The starting design was a 73-residue helical minibinder, modelled against a winged helix-turn-helix DNA-binding protein from Halobacteria. All structures and effects on binding described here are a computer model's best guesses, and none was measured.

The target sequence: MRHSGTWMTVWDDRILEYIREKEGAAVGEISDSEGVRVSQPTVSRRCQKLAEHGLLTPLGNGVYVITDEGIAYLDEEYDAEAGAYMNAGEQNGPTASGQEKTNG

The starting binder: NSEEIEEDRLFRWVQRVIGAAIQFLQSGEIDVDIAESTYRRLEAKVKKVKNPKRFRQPLRRFKRVIERAIAAQ

Co-folded model of the target and the binder:
Amino acid sequence: MRHSGTWMTVWDDRILEYIREKEGAAVGEISDSEGVRVSQPTVSRRCQKLAEHGLLTPLGNGVYVITDEGIAYLDEEYDAEAGAYMNAGEQNGPTASGQEKTNG
Amino acid sequence: NSEEIEEDRLFRWVQRVIGAAIQFLQSGEIDVDIAESTYRRLEAKVKKVKNPKRFRQPLRRFKRVIERAIAAQ
């Protein structure tokens, strides 16, 4: 299950998935897609909110690119509420205990 | 370590941003002013990393694309 934030809406996942797949997209392109069934003004507002939370990077003119945090969110590796990677501190912490975990 | 992981994330992000910026500059969705602003933002982020040298080639390539687009105006 993805670790969504309370600030997110149901369409945010579809928007992120589209931008990841297309390797960047304009809001008009997103709103015209079959998978995102909301108006262009709504897409624009969600993209701005996603960028504010570090999941997208705005390029300008309504064009957005997904961040590594956005990809990690989609892959259940980033907590969008906490604004932190799920595994980065645990797996790469300064203690040896993280290294003792098996790969199984 | 966490610094290497963060630099790897930044490097992938830089590559994605550059690729998209070049594509959308060529399609006309963004203009040279937006591309230059994007370049400067990437450059500023890269200056703060421990090992900035790996970023030089992608940034130089992006700058050349921008310069060619300016010259073509």

The binder laid its first helix across the target. At one end, its R9, R12 and R16 gathered around the target's acidic D68, while its W13 rested on target T57 and T67. Farther along, binder F24 lay against target G24, A25 and V63. The binder's next loop and second helix met the target's stretch from P58 to V63. Each variant was made from the best design so far, called the reference, and compared with it.

With Q to R at position 23, predicted binding improved. The glutamine, on the binder's first helix, had made no lasting contact, whereas the arginine hydrogen-bonded to the backbone of target K22 and E23. These sit where a target helix ends, a place where exposed carbonyl oxygens often welcome a long, positively charged donor. This variant became the reference.

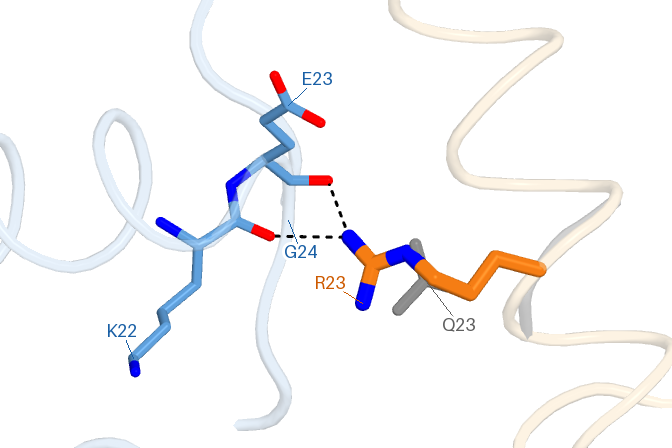
Q to R at position 23 near target K22, E23 and G24, with the old side chain in gray, the new one in orange and target residues in blue. The close-ups each come from a single predicted structure, whose polar contacts are dashed; the description keeps to bonds found in a majority of the models.

Following V to W at position 17, A to R at position 20 and F to V at position 24, the modelled complex showed severely impaired binding. Binder V17 and A20 had grazed the target's strands around L59 and V65, next to the patch covered by binder F24. Enlarging two small residues while shrinking a large one may have spoiled the fit, but the variant could not be placed reliably enough to tell.

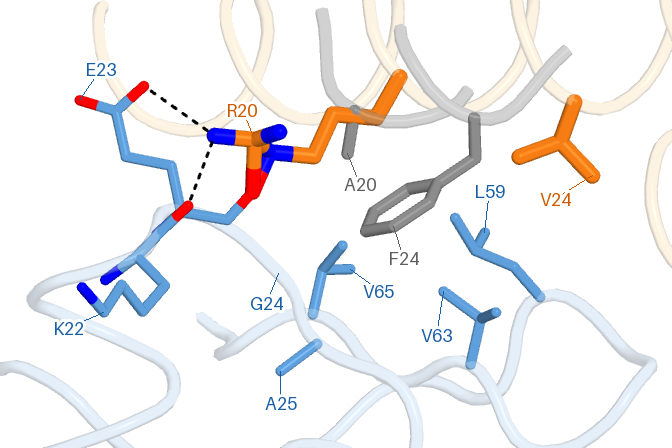
A to R at position 20 and F to V at position 24, with target E23, G24, A25, L59, V63 and V65.

In terms of predicted binding, R to A at position 23 was a step backward from the reference. Alanine lost the hydrogen bonds to the backbone of target K22 and E23 and put nothing in their place. Like the original glutamine, it had no stable contact, which supports the idea that arginine's reach and bonding mattered here.

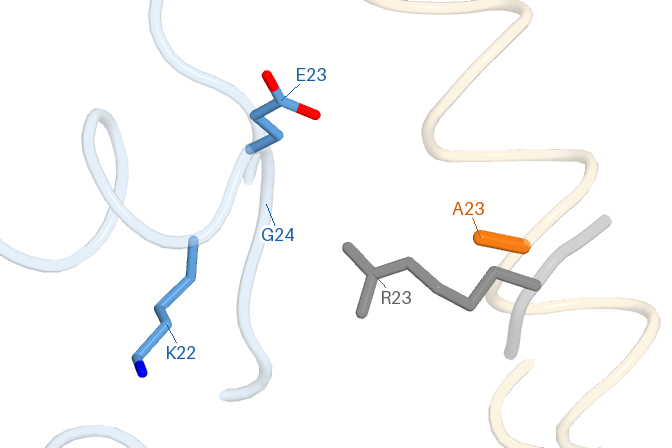
R to A at position 23, beside target K22, E23 and G24.

The variant with N to V at position 1, W to K at position 13 and F to Y at position 24 showed a large loss in computed affinity. Binder N1 had no regular partner, but W13 and F24 had both set aromatic rings against the target. Lysine removed one ring and tyrosine added a hydroxyl to the other. No trustworthy arrangement of the complex emerged, and the loss could not be assigned to any one mutation.

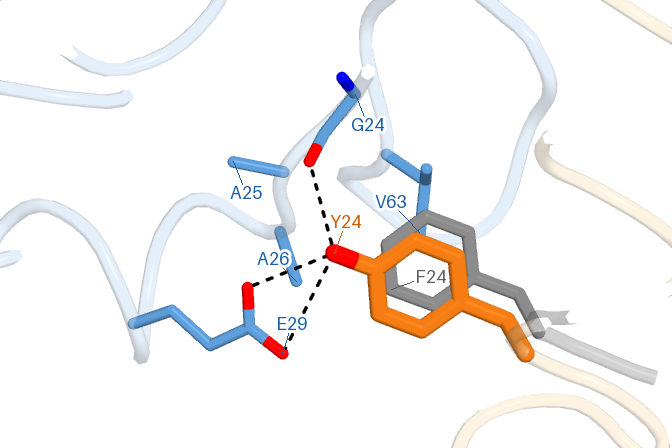
F to Y at position 24, among target G24, A25, A26, E29 and V63.

As for K to P at position 50, predicted binding was essentially unaffected. This binder loop position did not engage the target with either side chain. Proline restricts the backbone, which the loop apparently tolerated, but the mutation was not kept.

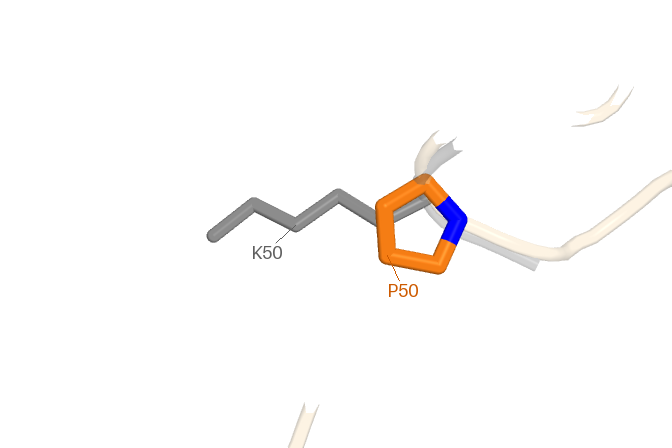
K to P at position 50, with no target residue near enough to draw.

After N to S at position 1, F to L at position 11 and T to I at position 38, the complex showed about the same modelled binding. Positions 1 and 11 stayed out of the interface. On the second helix, isoleucine settled against target L59, which threonine had only brushed. That sensible hydrophobic pairing came with no net benefit, so the reference stood.

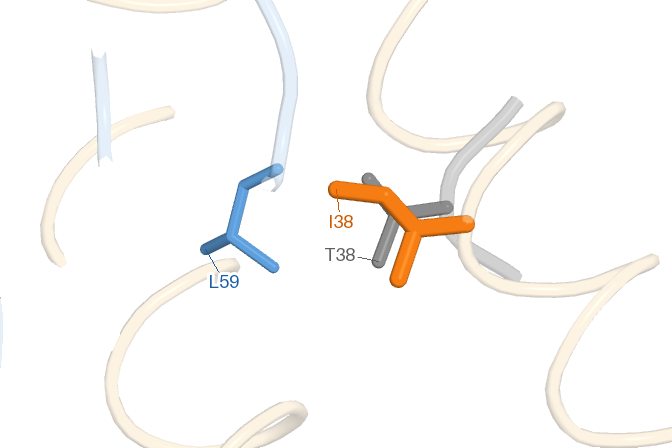
T to I at position 38, next to target L59.

For predicted binding, R to Y at position 9 was a setback. The arginine had leaned on target D68 and Y85, and the tyrosine kept only the contact with D68. The mutation also removed a positive charge beside an acidic residue, so both fit and electrostatics may have contributed.

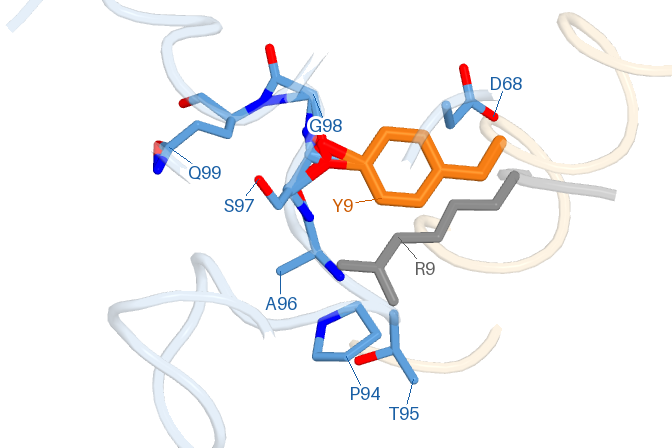
R to Y at position 9, with target D68 and the target stretch from P94 to Q99.

Tested alone, V to W at position 17 brought a large loss in expected affinity. Valine had lightly touched target T57, L59 and V65, while tryptophan pressed against T57 and L59. Nearby, binder R16 traded its contact with target I66 for one with I71. The bulky ring probably kept the helix from seating as before, a reminder that closer contact need not mean a better fit.

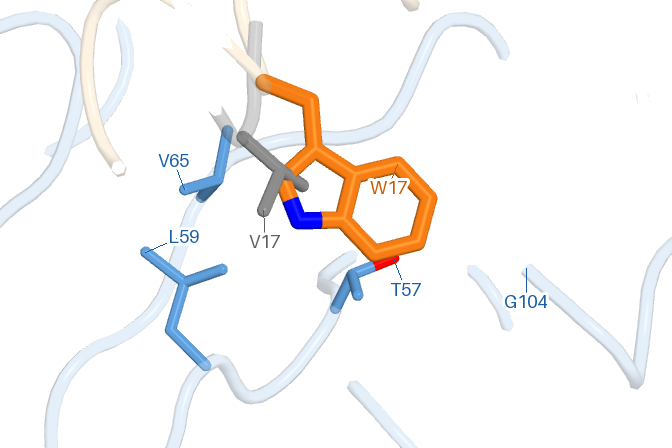
V to W at position 17, facing target T57, L59 and V65.

With A to G at position 21, E to I at position 29 and I to Y at position 30, predicted binding suffered badly. Glycine gave up a faint contact with target L59, while position 29 kept its backbone hydrogen bond to target N61. The tyrosine lay against target L59 and V63 and bonded to the backbone of L59. Elsewhere, binder V17 and I34 gained contacts, and R16 lost touch with target V65. These changes do not readily explain the result, though glycine may have destabilized the first helix.

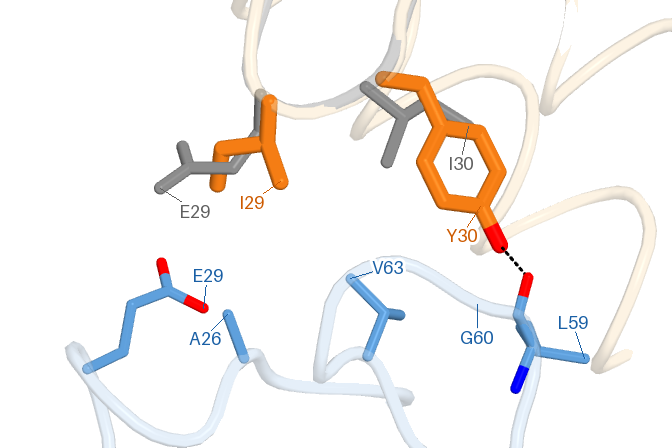
I to Y at position 30 and E to I at position 29, near target A26, E29, L59, G60 and V63.

Following F to R at position 24, the complex showed much poorer computed binding. The arginine still touched target V63, and it formed a hydrogen bond to the backbone of target G24 and a salt bridge with target E29. However, binder R23 lost its bond to target K22, binder I30 came away from target V63, and the binder's own E29 ended up near the like-charged target E29. The new polar links apparently could not replace a flat, hydrophobic ring.

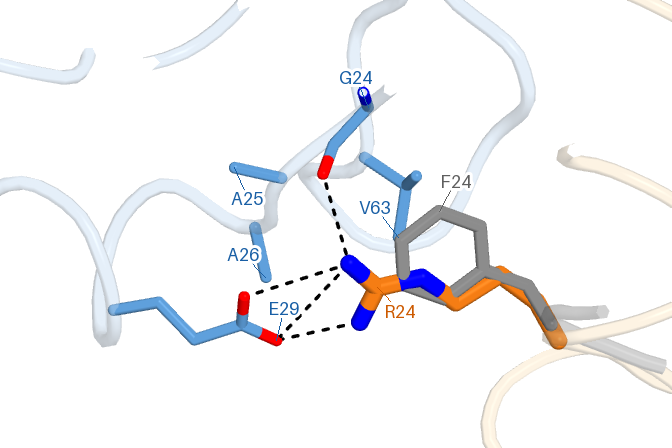
F to R at position 24, with target G24, A25, A26, E29 and V63.

In terms of modelled binding, W to R at position 13 fell short of the reference. Tryptophan had covered target T57 and T67 and hydrogen-bonded to T57. Arginine exchanged all this for a salt bridge with target E69, and binder R16 stopped resting on target I66. Surface salt bridges compete with water, which may be why the trade did not pay.

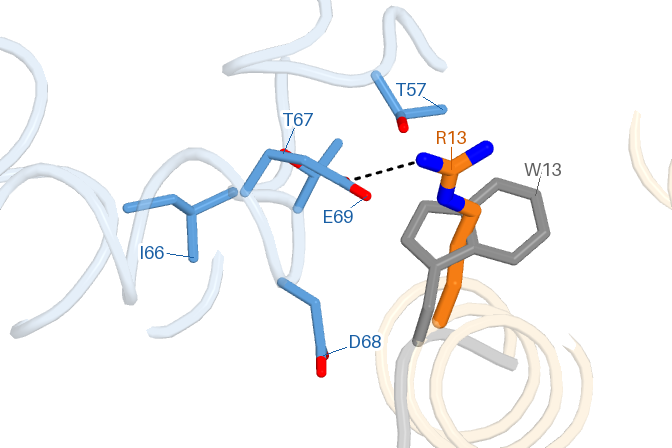
W to R at position 13, near target T57, T67, D68 and E69.

The variant combining N to S at position 1, S to Q at position 2 and W to D at position 13 showed a gain in predicted affinity. Positions 1 and 2 made no persistent contact before or after. The aspartate tucked against target T67 and D68 and hydrogen-bonded to the backbone of D68, despite the negative charges on target D68 and E69. Binder V17 now rested on target T57, and binder R16 moved from target V65 and I66 to I71.

A short side chain accepting a backbone hydrogen bond plausibly outweighed the repulsion, although no variant separated this mutation from its companions. All three were carried into the new reference.

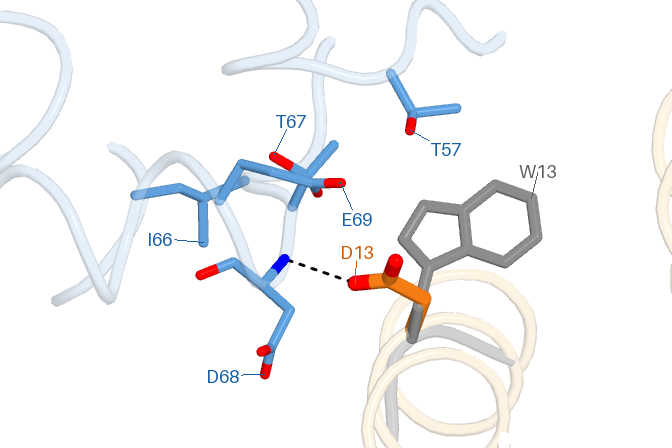
W to D at position 13, near target T57, T67, D68 and E69.

When it came to D to N at position 13, V to A at position 17 and A to Y at position 20, predicted binding dropped sharply. Asparagine preserved the bond to the target D68 backbone and added one to target E69, so it looked the least disruptive. Alanine loosened the contact with target T57, and tyrosine pushed against target E23 and V65. Binder F24 and T38 gained contact with target L59, but binder R9, R16 and R23 lost interactions with target D68, I71 and K22, respectively. Redistributing bulk in the middle of the helix may have disturbed its hold on either side.

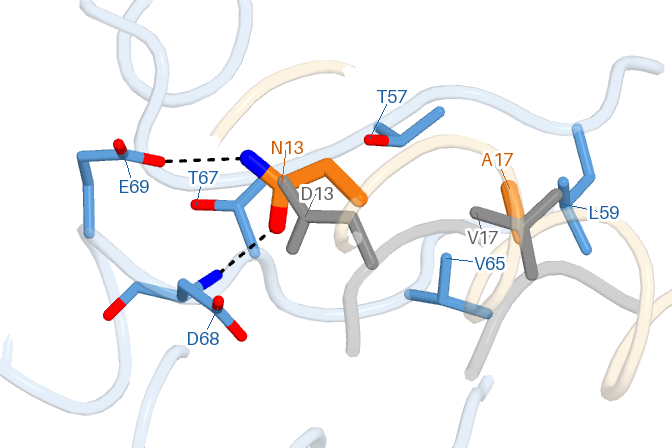
D to N at position 13 and V to A at position 17, with target T57, L59, V65, T67, D68 and E69.

After D to E at position 13, I to V at position 30 and I to R at position 34, the modelled complex showed impaired binding. Glutamate, one carbon longer than aspartate, lost the backbone hydrogen bond and only skimmed target D68. The valine touched target L59 and V63, and the arginine stayed against target G60. Among other shifts, binder V17 eased off target T57. The lost bond at position 13 is a reasonable suspect, though the other mutations may have contributed.

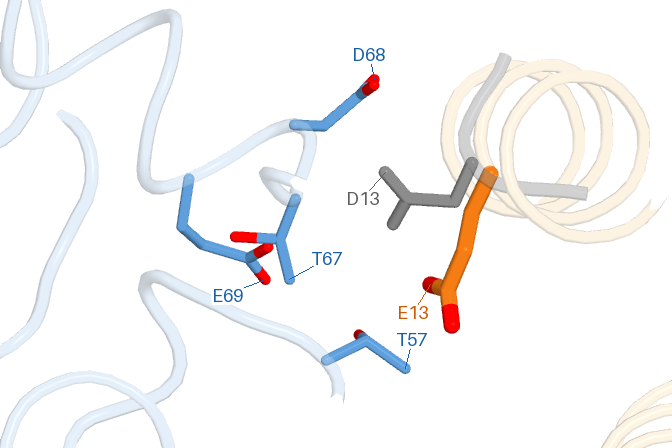
D to E at position 13, beside target T57, T67, D68 and E69.

In predicted binding, F to V at position 24 alone was a long step backward. Where the ring had spread across target G24, A25 and V63, valine made only glancing contact with target L59 and V63, and the binder shifted on the target. Being hydrophobic was seemingly not enough without phenylalanine's size and shape.

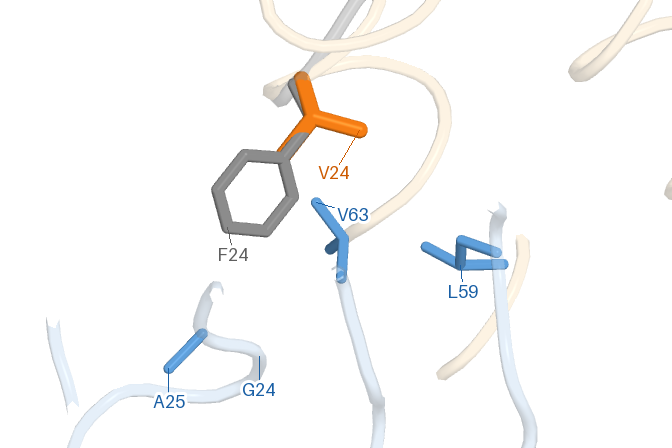
F to V at position 24, facing target G24, A25, L59 and V63.

The variant with R to I at position 23, F to N at position 24 and R to E at position 41 suffered a large loss in computed affinity. It removed both the arginine that bonded to target K22 and E23 and the neighboring ring, and it reversed a charge near target P58 and L59. Its placement was too uncertain to read new contacts, but the result agreed with the single mutations at positions 23 and 24.

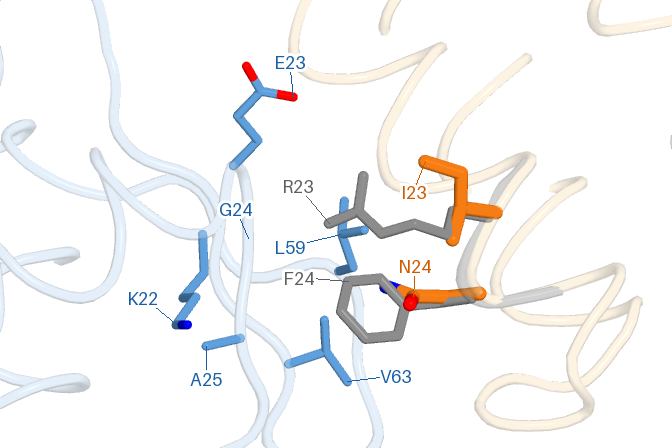
F to N at position 24 and R to I at position 23, overlaid on the reference pose near target K22, E23, G24, A25, L59 and V63.

With G to K at position 19, expected binding hardly changed. Glycine had no regular contact, whereas lysine formed a salt bridge with target E23, and binder R41 picked up a hydrogen bond to the backbone of target P58. The cost of ordering a flexible, well-hydrated side chain may have offset the attraction. The mutation was not carried forward.

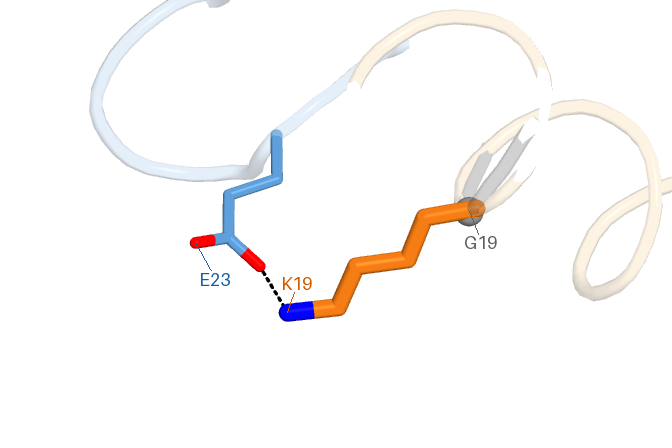
G to K at position 19, next to target E23.

Following R to M at position 12, D to G at position 13 and A to R at position 20, the complex showed far weaker predicted binding. The mutations removed the side chains that made a salt bridge and a backbone hydrogen bond with target D68, and put a long, charged residue where alanine had sat close to target L59 and V65. Any of these could have hurt, and there was no dependable structure to distinguish them.

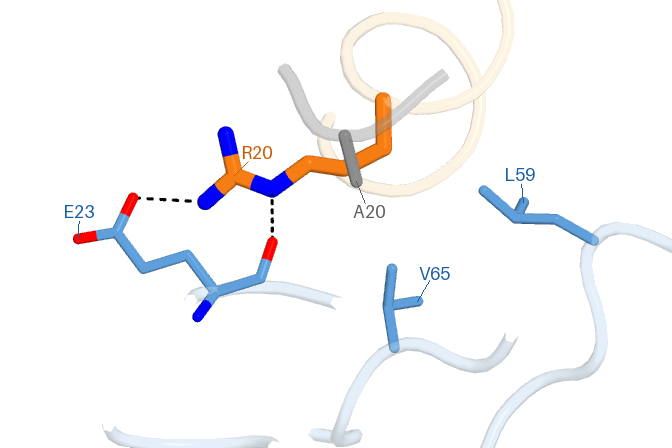
A to R at position 20, facing target E23, L59 and V65.

In terms of modelled binding, D to G at position 13, R to H at position 16 and E to L at position 29 fell far behind the reference. Glycine lost the bond to the target D68 backbone. Histidine lay against target E23 and I66, giving up arginine's salt bridge with target D68 and its contact with I71. Leucine kept the backbone bond to target N61, while binder V17 slipped off target T57. A weakened hold around target D68 seems the likeliest explanation.

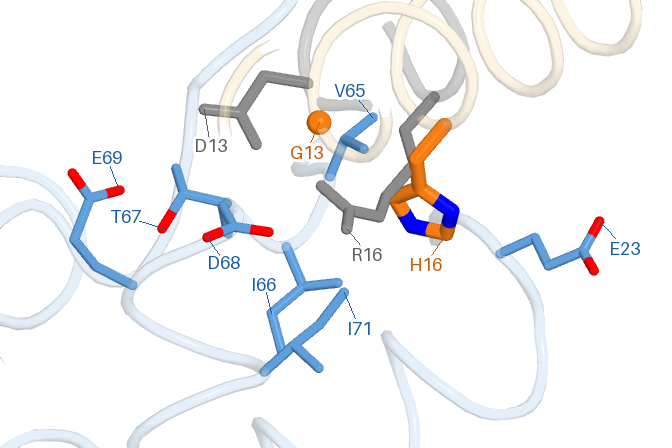
R to H at position 16 and D to G at position 13, with target E23, I66, T67, D68 and I71.

The best design overall carried N to S at position 1, S to Q at position 2, W to D at position 13 and Q to R at position 23. It was predicted to bind far better than the starting design, with a confidently modelled interface.

Its sequence: SQEEIEEDRLFRDVQRVIGAAIRFLQSGEIDVDIAESTYRRLEAKVKKVKNPKRFRQPLRRFKRVIERAIAAQ

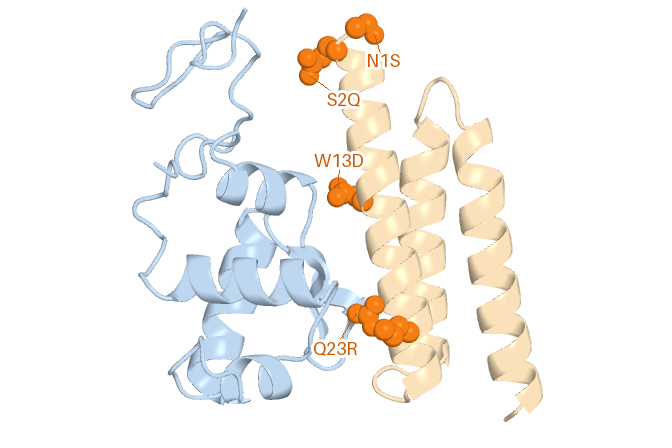
The whole final complex, with the target in pale blue, the binder in pale orange and the side chains that differ from the start as orange spheres.

For this target, the predictions favored a helix held at two sites. Around target D68, they favored arginines at binder positions 9, 12 and 16, with a short hydrogen-bond acceptor, aspartate, at position 13 to reach the backbone. Of these, only R9 was supported by a mutation made alone. At the other site, they favored arginine at position 23 for the backbone of target K22 and E23, and phenylalanine at position 24 over target G24, A25 and V63. Between the sites, compact residues such as binder V17 and A20 appeared to suit the target's strands. Binder I30 and I34 added hydrophobic contact, and position 29 bonded through its backbone with every side chain tried.

The predictions argued most strongly against replacing the ring at position 24 with a small or charged residue, and against tryptophan at position 17. Bulk at position 20 and glycine at positions 13 or 21 also looked risky, though they were only tried in combination. New salt bridges to the target's glutamates brought no predicted gain, so the favored binder kept a close fit and bonded to the target's exposed backbone.